Design review of a minibinder for a Bacteroides Arm DNA-binding domain-containing protein

The binder covers an exposed strand edge, the neighbouring loops and one helix face of the target, an Arm DNA-binding domain-containing protein from Bacteroides. This surface is rich in lysine and arginine. The 74-residue binder pairs its second strand with the edge and lays its second helix alongside. All structures and binding effects here are model predictions, and experiments might show otherwise.

Target sequence: MSKVNFVLLRLKQKKQDMITSVKLMLNKSRILNNGSYPLVFQVIHNRRKKLLYTGYRVKEEVFDELEGKIMNGVSSTFTATEVVKMNRELRKMRNRIDTRIRQLER

Starting binder: SIIEELEARREELFERLEELGYSDLIEKDEDGGILFVVARDEDEEESGEEGKIVNSILDQLSDVRDALRKALNQ

Structure prediction before any mutation:
């Protein structure tokens, strides 16, 4: 194996190991008494998975997994104002997580 | 007040998590609110007595958040 090929392989692996994903999702392995699920950020960093609990819990039909947010006008549990506030707080949490990850990648 | 009681209970629950090593991401925002997440390895949630204790604390934090939401909407 040439020295050049070895260096390129190491750089490629290091770049892939630094790919980070953050996804807001329901933790469906932990259904709660009222049929809701804990709302968590799944963070994959350096091929390790962490679940960051937000303290929120919602039912599956209220959460939009594609957009990563609580749907307005769907729940009888939350008012429209509460949904706006909850999504705003989740966005703040996401921003802090993103900032923390960028600091770790430096 | 009920809000003050709920906020004090939340702080006690965070302290218990910190003693267990789980709440490194607890931060305050610019309005003095507490922005928190509790980090767990994906595999740790289902194992052992510590896992059950942490699950119970997280459930209680969710209960406090629900109670605060309801109290502040009054």
């Amino acid at each position: 194996m040439s020295k050049v090929n070895f260096v390129l392989l190491r750089l490629k692996q290091k770049k892939q190991d630094m790919i980070t994903s953050v996804k807001l999702m329901l933790n469906k392995s932990r259904i709660l008494n009222n049929g809701s699920y804990p709302l968590v950020f799944q963070v994959i960093h350096n091929r390790r998975k962490k679940l960051l609990y937000t303290g929120y819990r919602v039912k599956e039909e209220v959460f939009d997994e594609l957009e990563g947010k609580i749907m307005n006008g769907v729940s009888s549990t939350f008012t429209a104002t509460e949904v706006v506030k909850m999504n705003r707080e989740l966005r703040k949490m996401r921003n802090r997580i993103d900032t923390r990850i960028r600091q770790l990648e430096r | 007040s009920i809000i003050e009681e709920l906020e004090a209970r939340r702080e006690e629950l965070f302290e218990r998590l910190e003693e267990l090593g789980y709440s490194d991401l607890i931060e305050k925002d610019e309005d003095g609110g507490i922005l928190f997440v509790v980090a767990r390895d994906e595999d740790e949630e289902e194992s052992g007595e510590e896992g059950k204790i942490v699950n119970s604390i997280l459930d209680q934090l969710s209960d406090v958040r629900d109670a605060l939401r309801k109290a502040l909407n009054q």

Every edit is in the binder. Each candidate is compared with the parent sequence, meaning the best design so far.

Candidate 1. The edit p.Asp66Phe replaces a second-helix residue that forms a salt bridge with target Arg57. Predicted affinity falls, and the edit is dropped. Phe66 rests against target Phe78 instead. A side chain with no polar group may be a poor match so near an arginine.

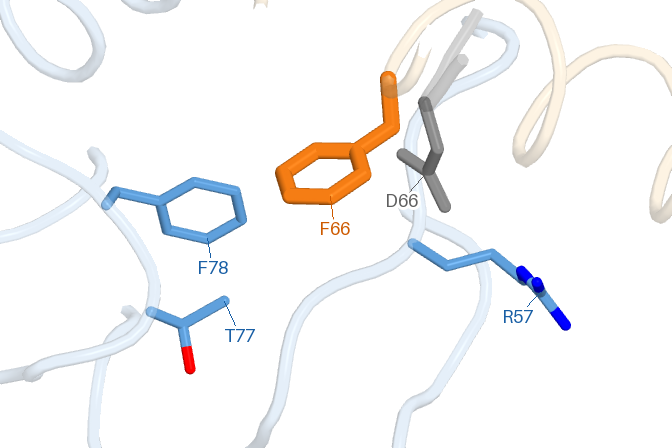
p.Asp66Phe beside target Arg57 and Phe78, with the old side chain gray, the new one orange and target residues blue. Throughout, dashed lines are the polar contacts of just the one model drawn; a bond that most other predictions lack is treated as absent in the text.

Candidate 2. In the same helix, p.Arg65Lys changes a residue that hydrogen-bonds to the backbone of target Thr54 and lies against Gly55 and Tyr56. The edit is predicted to boost binding and enters the parent sequence. Lys65 keeps those contacts, while binder Glu27 gains a salt bridge to target Arg100. The slimmer lysine tip may fit this loop more easily.

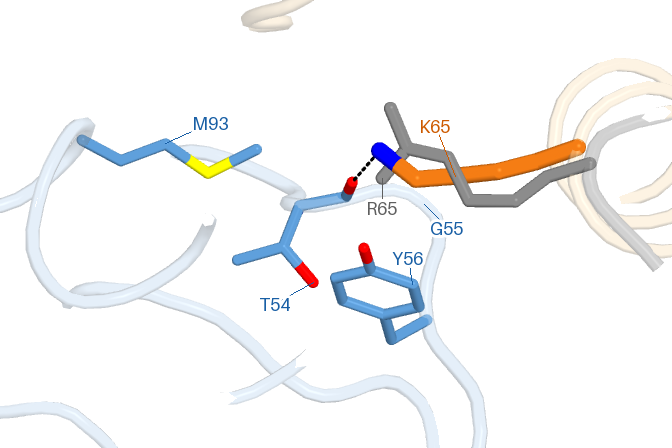
p.Arg65Lys with target Thr54, Gly55, Tyr56 and Met93.

Candidate 3. The edits p.Asp24Val/p.Phe36Tyr/p.Val37Leu span both strands. Asp24 has no lasting contact, Phe36 leans on target Leu52, and Val37 grazes target Leu51 and Tyr53. Predicted affinity falls sharply, and the set is discarded. The model cannot place this binder reliably, so contacts offer no explanation.

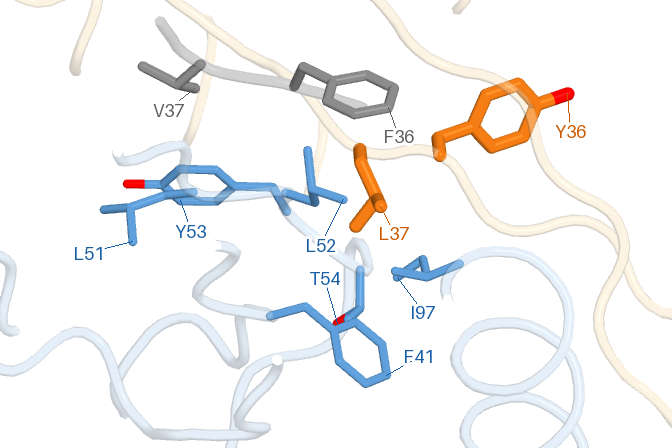
p.Phe36Tyr/p.Val37Leu laid onto the parent pose, near target Leu51, Leu52 and Tyr53.

Candidate 4. With p.Asp66Asn, the aspartate paired with target Arg57 becomes a neutral amide. Predicted affinity is essentially unchanged, and the parent sequence stays. Asn66 finds no regular partner, which suggests that this salt bridge is dispensable.

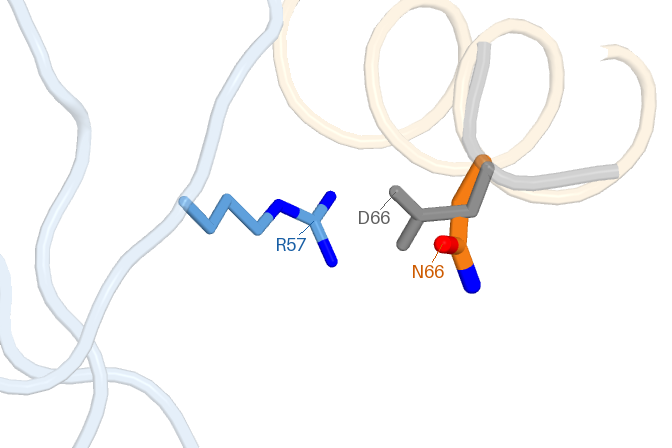
p.Asp66Asn with target Arg57.

Candidate 5. The edit p.Leu58Ile alters a second-helix side chain lying on target Tyr53. The candidate is level by the score and is not kept. Ile58 still meets Tyr53, although the pose moves and binder Glu42 loses its salt bridge to target Lys49. Either hydrophobic shape seems adequate against the ring.

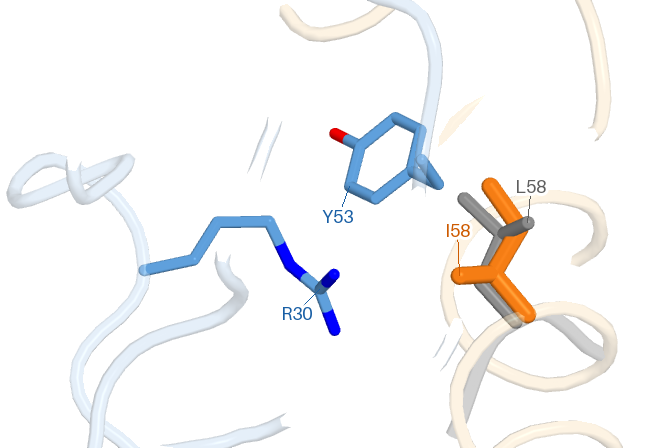
p.Leu58Ile with target Arg30 and Tyr53.

Candidate 6. In p.Glu18Thr/p.Asp29Gln/p.Val37Ala, first-helix Glu18 has no partner, first-strand Asp29 sits near the like charge of target Glu89, and Val37 skims target Leu51 and Tyr53. Predicted affinity holds steady, so none is retained. Thr18 stays free, Gln29 brushes target Lys92 and Arg96, and Ala37 touches target Leu52. Relieving the repulsion may bring little, or the other edits may offset it.

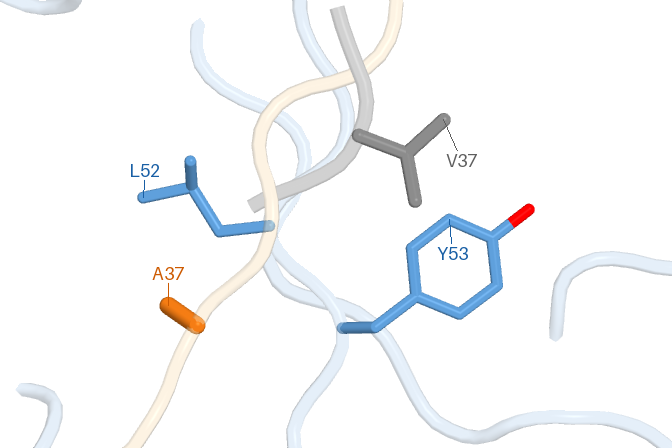
p.Val37Ala near target Leu52 and Tyr53, with the old binder laid onto the new pose.

Candidate 7. The edit p.Glu30Phe puts a ring at a loop position with no regular target contact. It makes no clear difference by the score and is left out. Phe30 only grazes target Arg96, probably burying too little surface to matter.

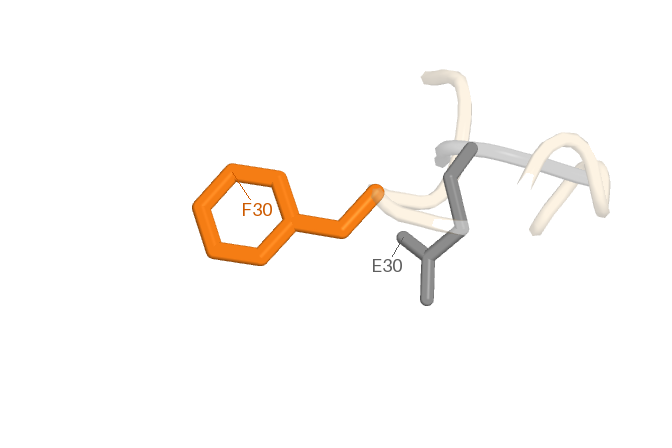
p.Glu30Phe, with the old binder laid onto the new pose and no target residue close enough to draw.

Candidate 8. Next come p.Ala39Asp/p.Asn55Gln/p.Lys65Arg. Second-strand Ala39 has no stable contact, helical Asn55 rests on target Arg30, and Lys65 holds the target loop from Thr54 to Tyr56. The candidate is far inferior by the score and is rejected. Gln55 and Arg65 keep the old contacts, Asp39 forms a backbone hydrogen bond with target Leu51, and binder Glu42 loses target Lys49. Undoing the edit from candidate 2 probably contributes, as may the new charge against target Leu51 and Tyr53.

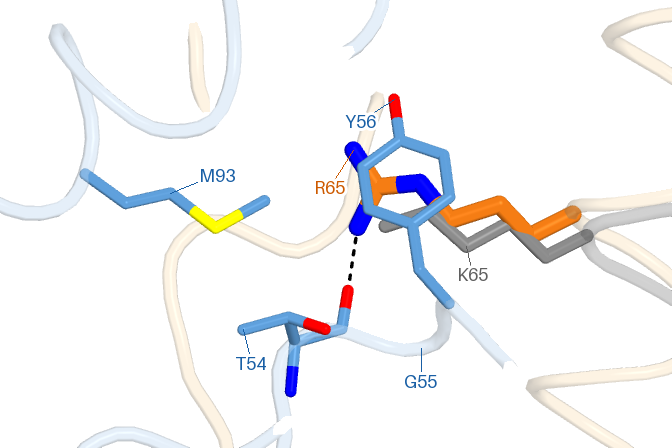
p.Lys65Arg with target Thr54, Gly55, Tyr56 and Met93.

Candidate 9. The set p.Ser23Glu/p.Phe36Tyr/p.Val37Leu changes the unengaged first-strand Ser23, Phe36 on target Leu52, and Val37, which lightly touches target Leu51 and Tyr53. Predicted affinity rises sharply, and all three join the parent sequence. In a shifted pose, Glu23 pairs with target Arg100, Tyr36 covers target Gly55, and Leu37 nestles among target Phe41, Leu52, Thr54, Met93 and Ile97. Filling that largely hydrophobic pocket is a plausible cause. However, candidate 3 shares both second-strand edits, so any benefit from them depends on context.

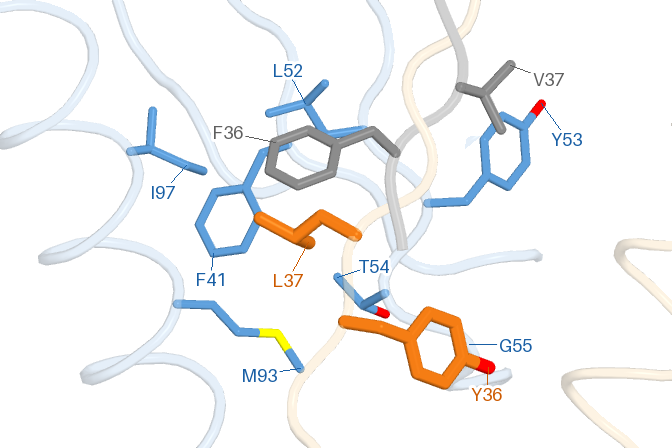
p.Phe36Tyr/p.Val37Leu near target Phe41, Leu52, Met93 and Ile97, with the old binder laid onto the new pose.

Candidate 10. The edit p.Gly48Ser adds a side chain at a loop position that does not engage the target. Predicted affinity stays about the same, and glycine remains. Ser48 is also unengaged, and binder Glu45 loses hydrogen bonds to target Asn27 and Tyr53 at no evident cost.

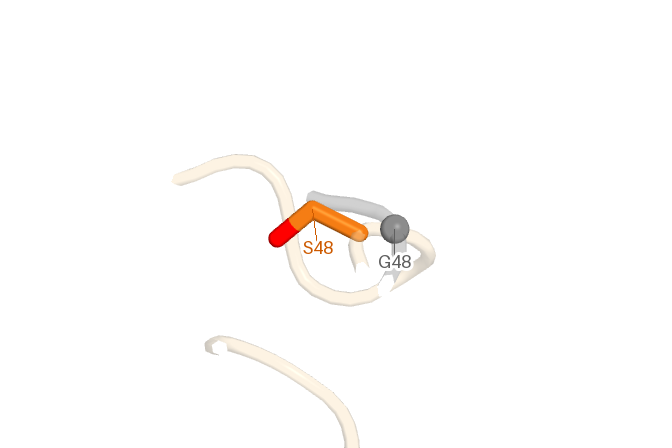
p.Gly48Ser, with no target residue close enough to draw.

Candidate 11. Along the second helix, p.Asn55Ser/p.Ser62Leu/p.Arg69Tyr alters three contacts. Asn55 touches target Arg30, Ser62 hydrogen-bonds to the target Gly55 backbone beside Arg57, and Arg69 meets target Phe78 and pairs with Glu82. The set is predicted to diminish binding greatly and is dropped. No dependable pose emerges. Losing a hydroxyl and a salt bridge together may be responsible, but the effects cannot be separated.

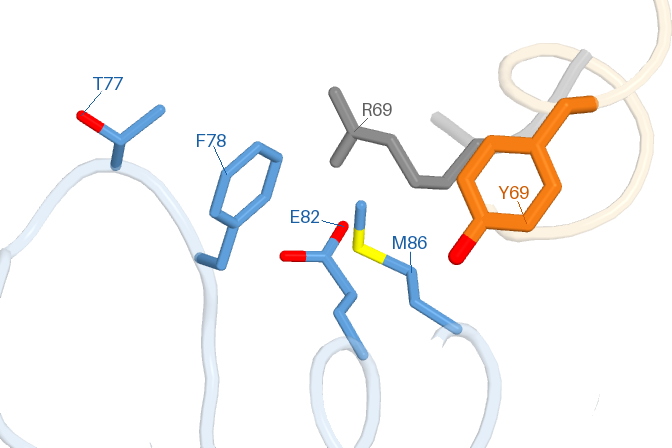
p.Arg69Tyr with target Phe78, Glu82 and Met86.

Candidate 12. In p.Asp41Asn/p.Glu46Ile/p.Ser62Tyr, second-strand Asp41 pairs with target Lys50, loop Glu46 brushes target Arg30, and Ser62 bonds to the target Gly55 backbone. Predicted affinity falls steeply, leaving the parent sequence in place. Asn41 and Ile46 have no partners, while Tyr62 lies across target Tyr53, Gly55 and Arg57 in a displaced pose. Bulk at position 62 is a suspect shared with candidate 11, though removing two acids near basic residues may also hurt.

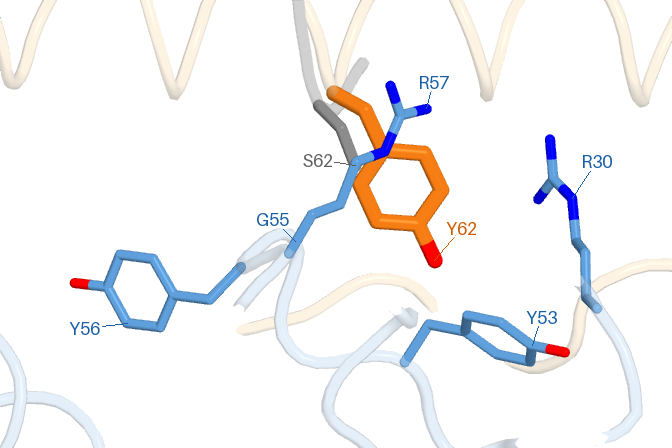
p.Ser62Tyr with target Tyr53, Gly55 and Arg57.

Candidate 13. The edit p.Arg40Pro changes a second-strand residue that shares a backbone hydrogen bond with target Leu51 and leans on Tyr53. This candidate is much inferior by the score and is set aside. Pro40 still touches Tyr53, but the backbone bond disappears and the pose shifts. Proline has no amide hydrogen to donate, so it probably breaks the strand pairing.

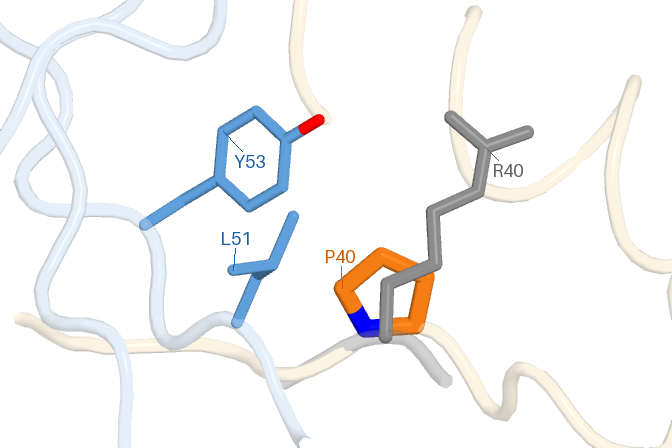
p.Arg40Pro with target Leu51 and Tyr53.

Candidate 14. With p.Asp66Tyr, an aromatic residue replaces the acid paired with target Arg57. Predicted affinity is comparable, and Asp66 stays. Tyr66 lies against target Tyr56 and Phe78 and hydrogen-bonds to the Arg57 backbone. Its hydroxyl may explain why it is tolerated where phenylalanine is not, although their parent sequences differ.

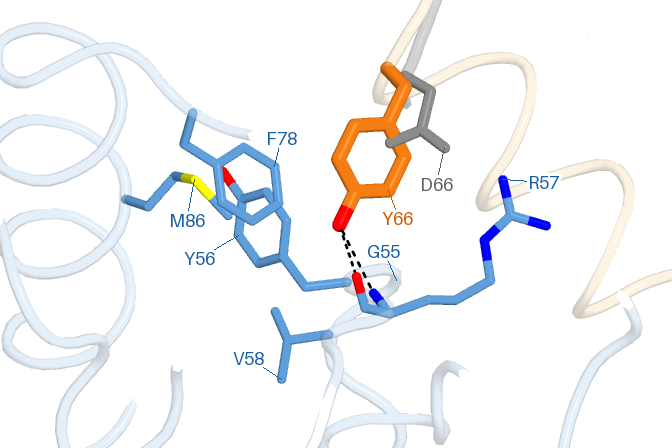
p.Asp66Tyr with target Tyr56, Arg57 and Phe78.

Candidate 15. The edits p.Glu23Val/p.Leu37Phe/p.Lys65Arg replace the partner of target Arg100, the leucine in the hydrophobic pocket, and the lysine bonded to the target Thr54 backbone. Together they are predicted to diminish binding severely, and none is kept. Val23 makes no lasting contact, Phe37 reaches only target Leu52 and Ile97, and Arg65 bonds to target Tyr56 instead. The rigid ring may fit the pocket poorly, but the return to arginine is also a likely cost.

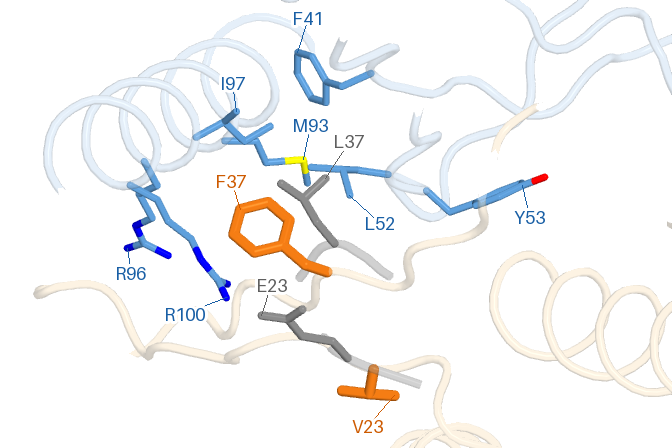
p.Glu23Val/p.Leu37Phe with target Phe41, Leu52, Ile97 and Arg100.

Candidate 16. The edit p.Tyr36Trp enlarges the second-strand ring over target Gly55. The two designs are on a par by the score, so tyrosine stays. Trp36 covers target Thr54 as well, suggesting room for a larger ring but little reward.

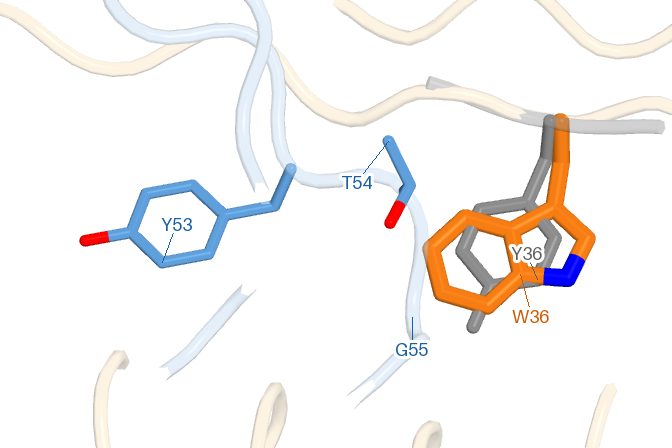
p.Tyr36Trp with target Tyr53, Thr54 and Gly55.

Candidate 17. Next door, p.Leu35Gly removes a side chain resting on Glu89 and Lys92 of the target helix. Predicted affinity falls, and the edit is rejected. Gly35 makes only glancing contact with target Met93 and Arg96. Lost packing against the carbon stems of the charged residues, and a more flexible strand, could both contribute.

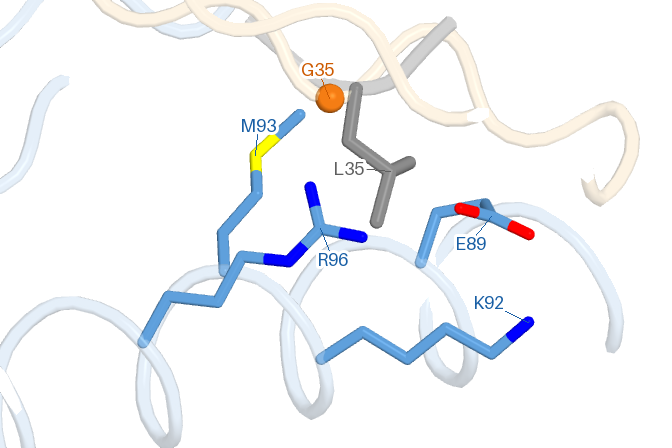
p.Leu35Gly with target Glu89, Lys92, Met93 and Arg96.

Candidate 18. The edit p.Asp24Val, now alone, changes a first-strand residue with no regular target contact. The candidate is superior by the score and becomes the parent sequence. Val24 is equally unengaged, but binder Tyr22 and Glu45 gain polar contacts with target Arg30, while binder Glu23 loses target Arg100. Valine favors strands and may steady the fold. Its presence in candidate 3 again points to context.

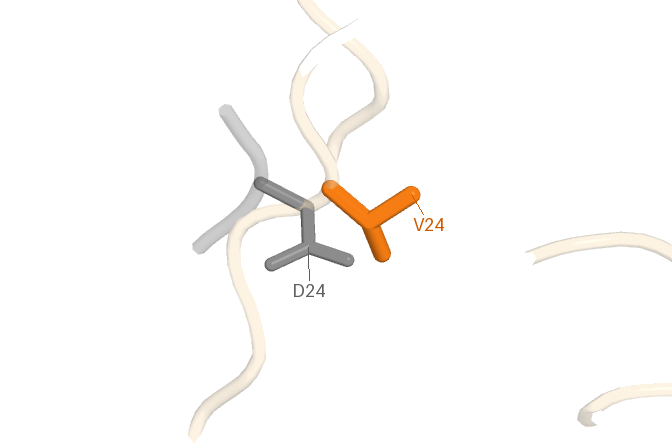
p.Asp24Val, with no target residue close enough to draw.

Candidate 19. The edit p.Arg40His changes the residue whose backbone pairs with target Leu51. Predicted affinity shows no clear change, and arginine is retained. His40 preserves that hydrogen bond, unlike proline, so the backbone appears to matter more here than the side chain.

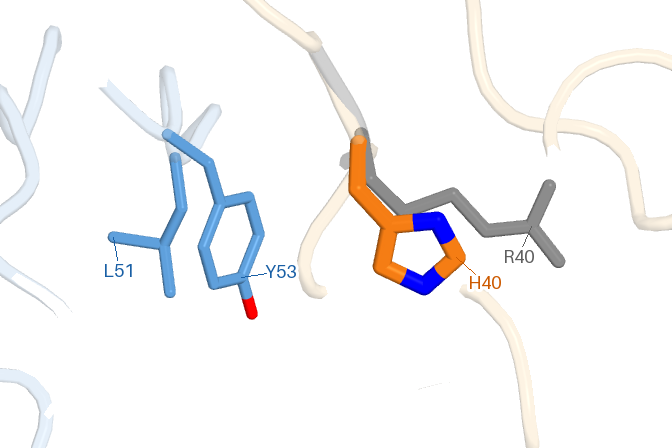
p.Arg40His with target Leu51 and Tyr53.

The best design overall is candidate 18, carrying p.Ser23Glu/p.Asp24Val/p.Phe36Tyr/p.Val37Leu/p.Arg65Lys. Its predicted affinity is far above that of the starting binder, and its interface is modelled with confidence.

Final binder: SIIEELEARREELFERLEELGYEVLIEKDEDGGILYLVARDEDEEESGEEGKIVNSILDQLSDVKDALRKALNQ

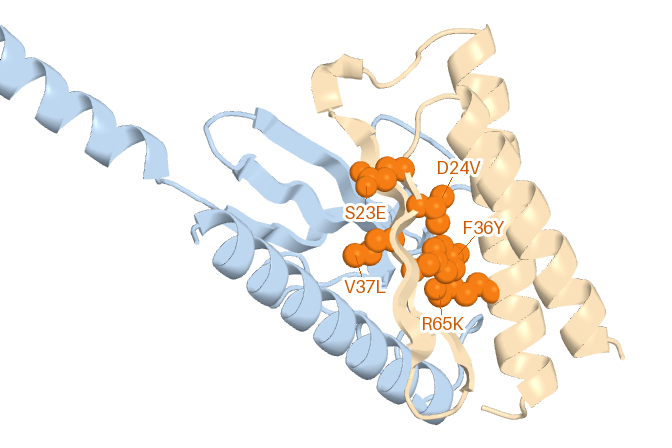
The whole final complex, with the target pale blue, the binder pale orange and side chains that differ from the start as orange spheres.

Against this target, the predictions favor an intact strand pairing, with the backbones of binder Val38 and Arg40 bonded to target Tyr53 and Leu51. Beside it, they favor binder Leu35 against the target helix, an aromatic residue at 36 and Leu37 in the pocket around target Phe41, Leu52, Met93 and Ile97, although the edits at 36 and 37 are never tested alone. Valine at binder position 24 appears to help indirectly.

On the binder helix, lysine is preferred to arginine at 65, and a small polar residue looks safest at 62. Binder acids complement target Arg30, Lys50, Arg57, Lys92 and Arg96, but some salt bridges, including those from Glu23 and Asp66, seem expendable. The predictions argue against proline at binder position 40, glycine at 35 and phenylalanine at 66 and, less certainly, against bulk at 62, aspartate at 39 and phenylalanine at 37.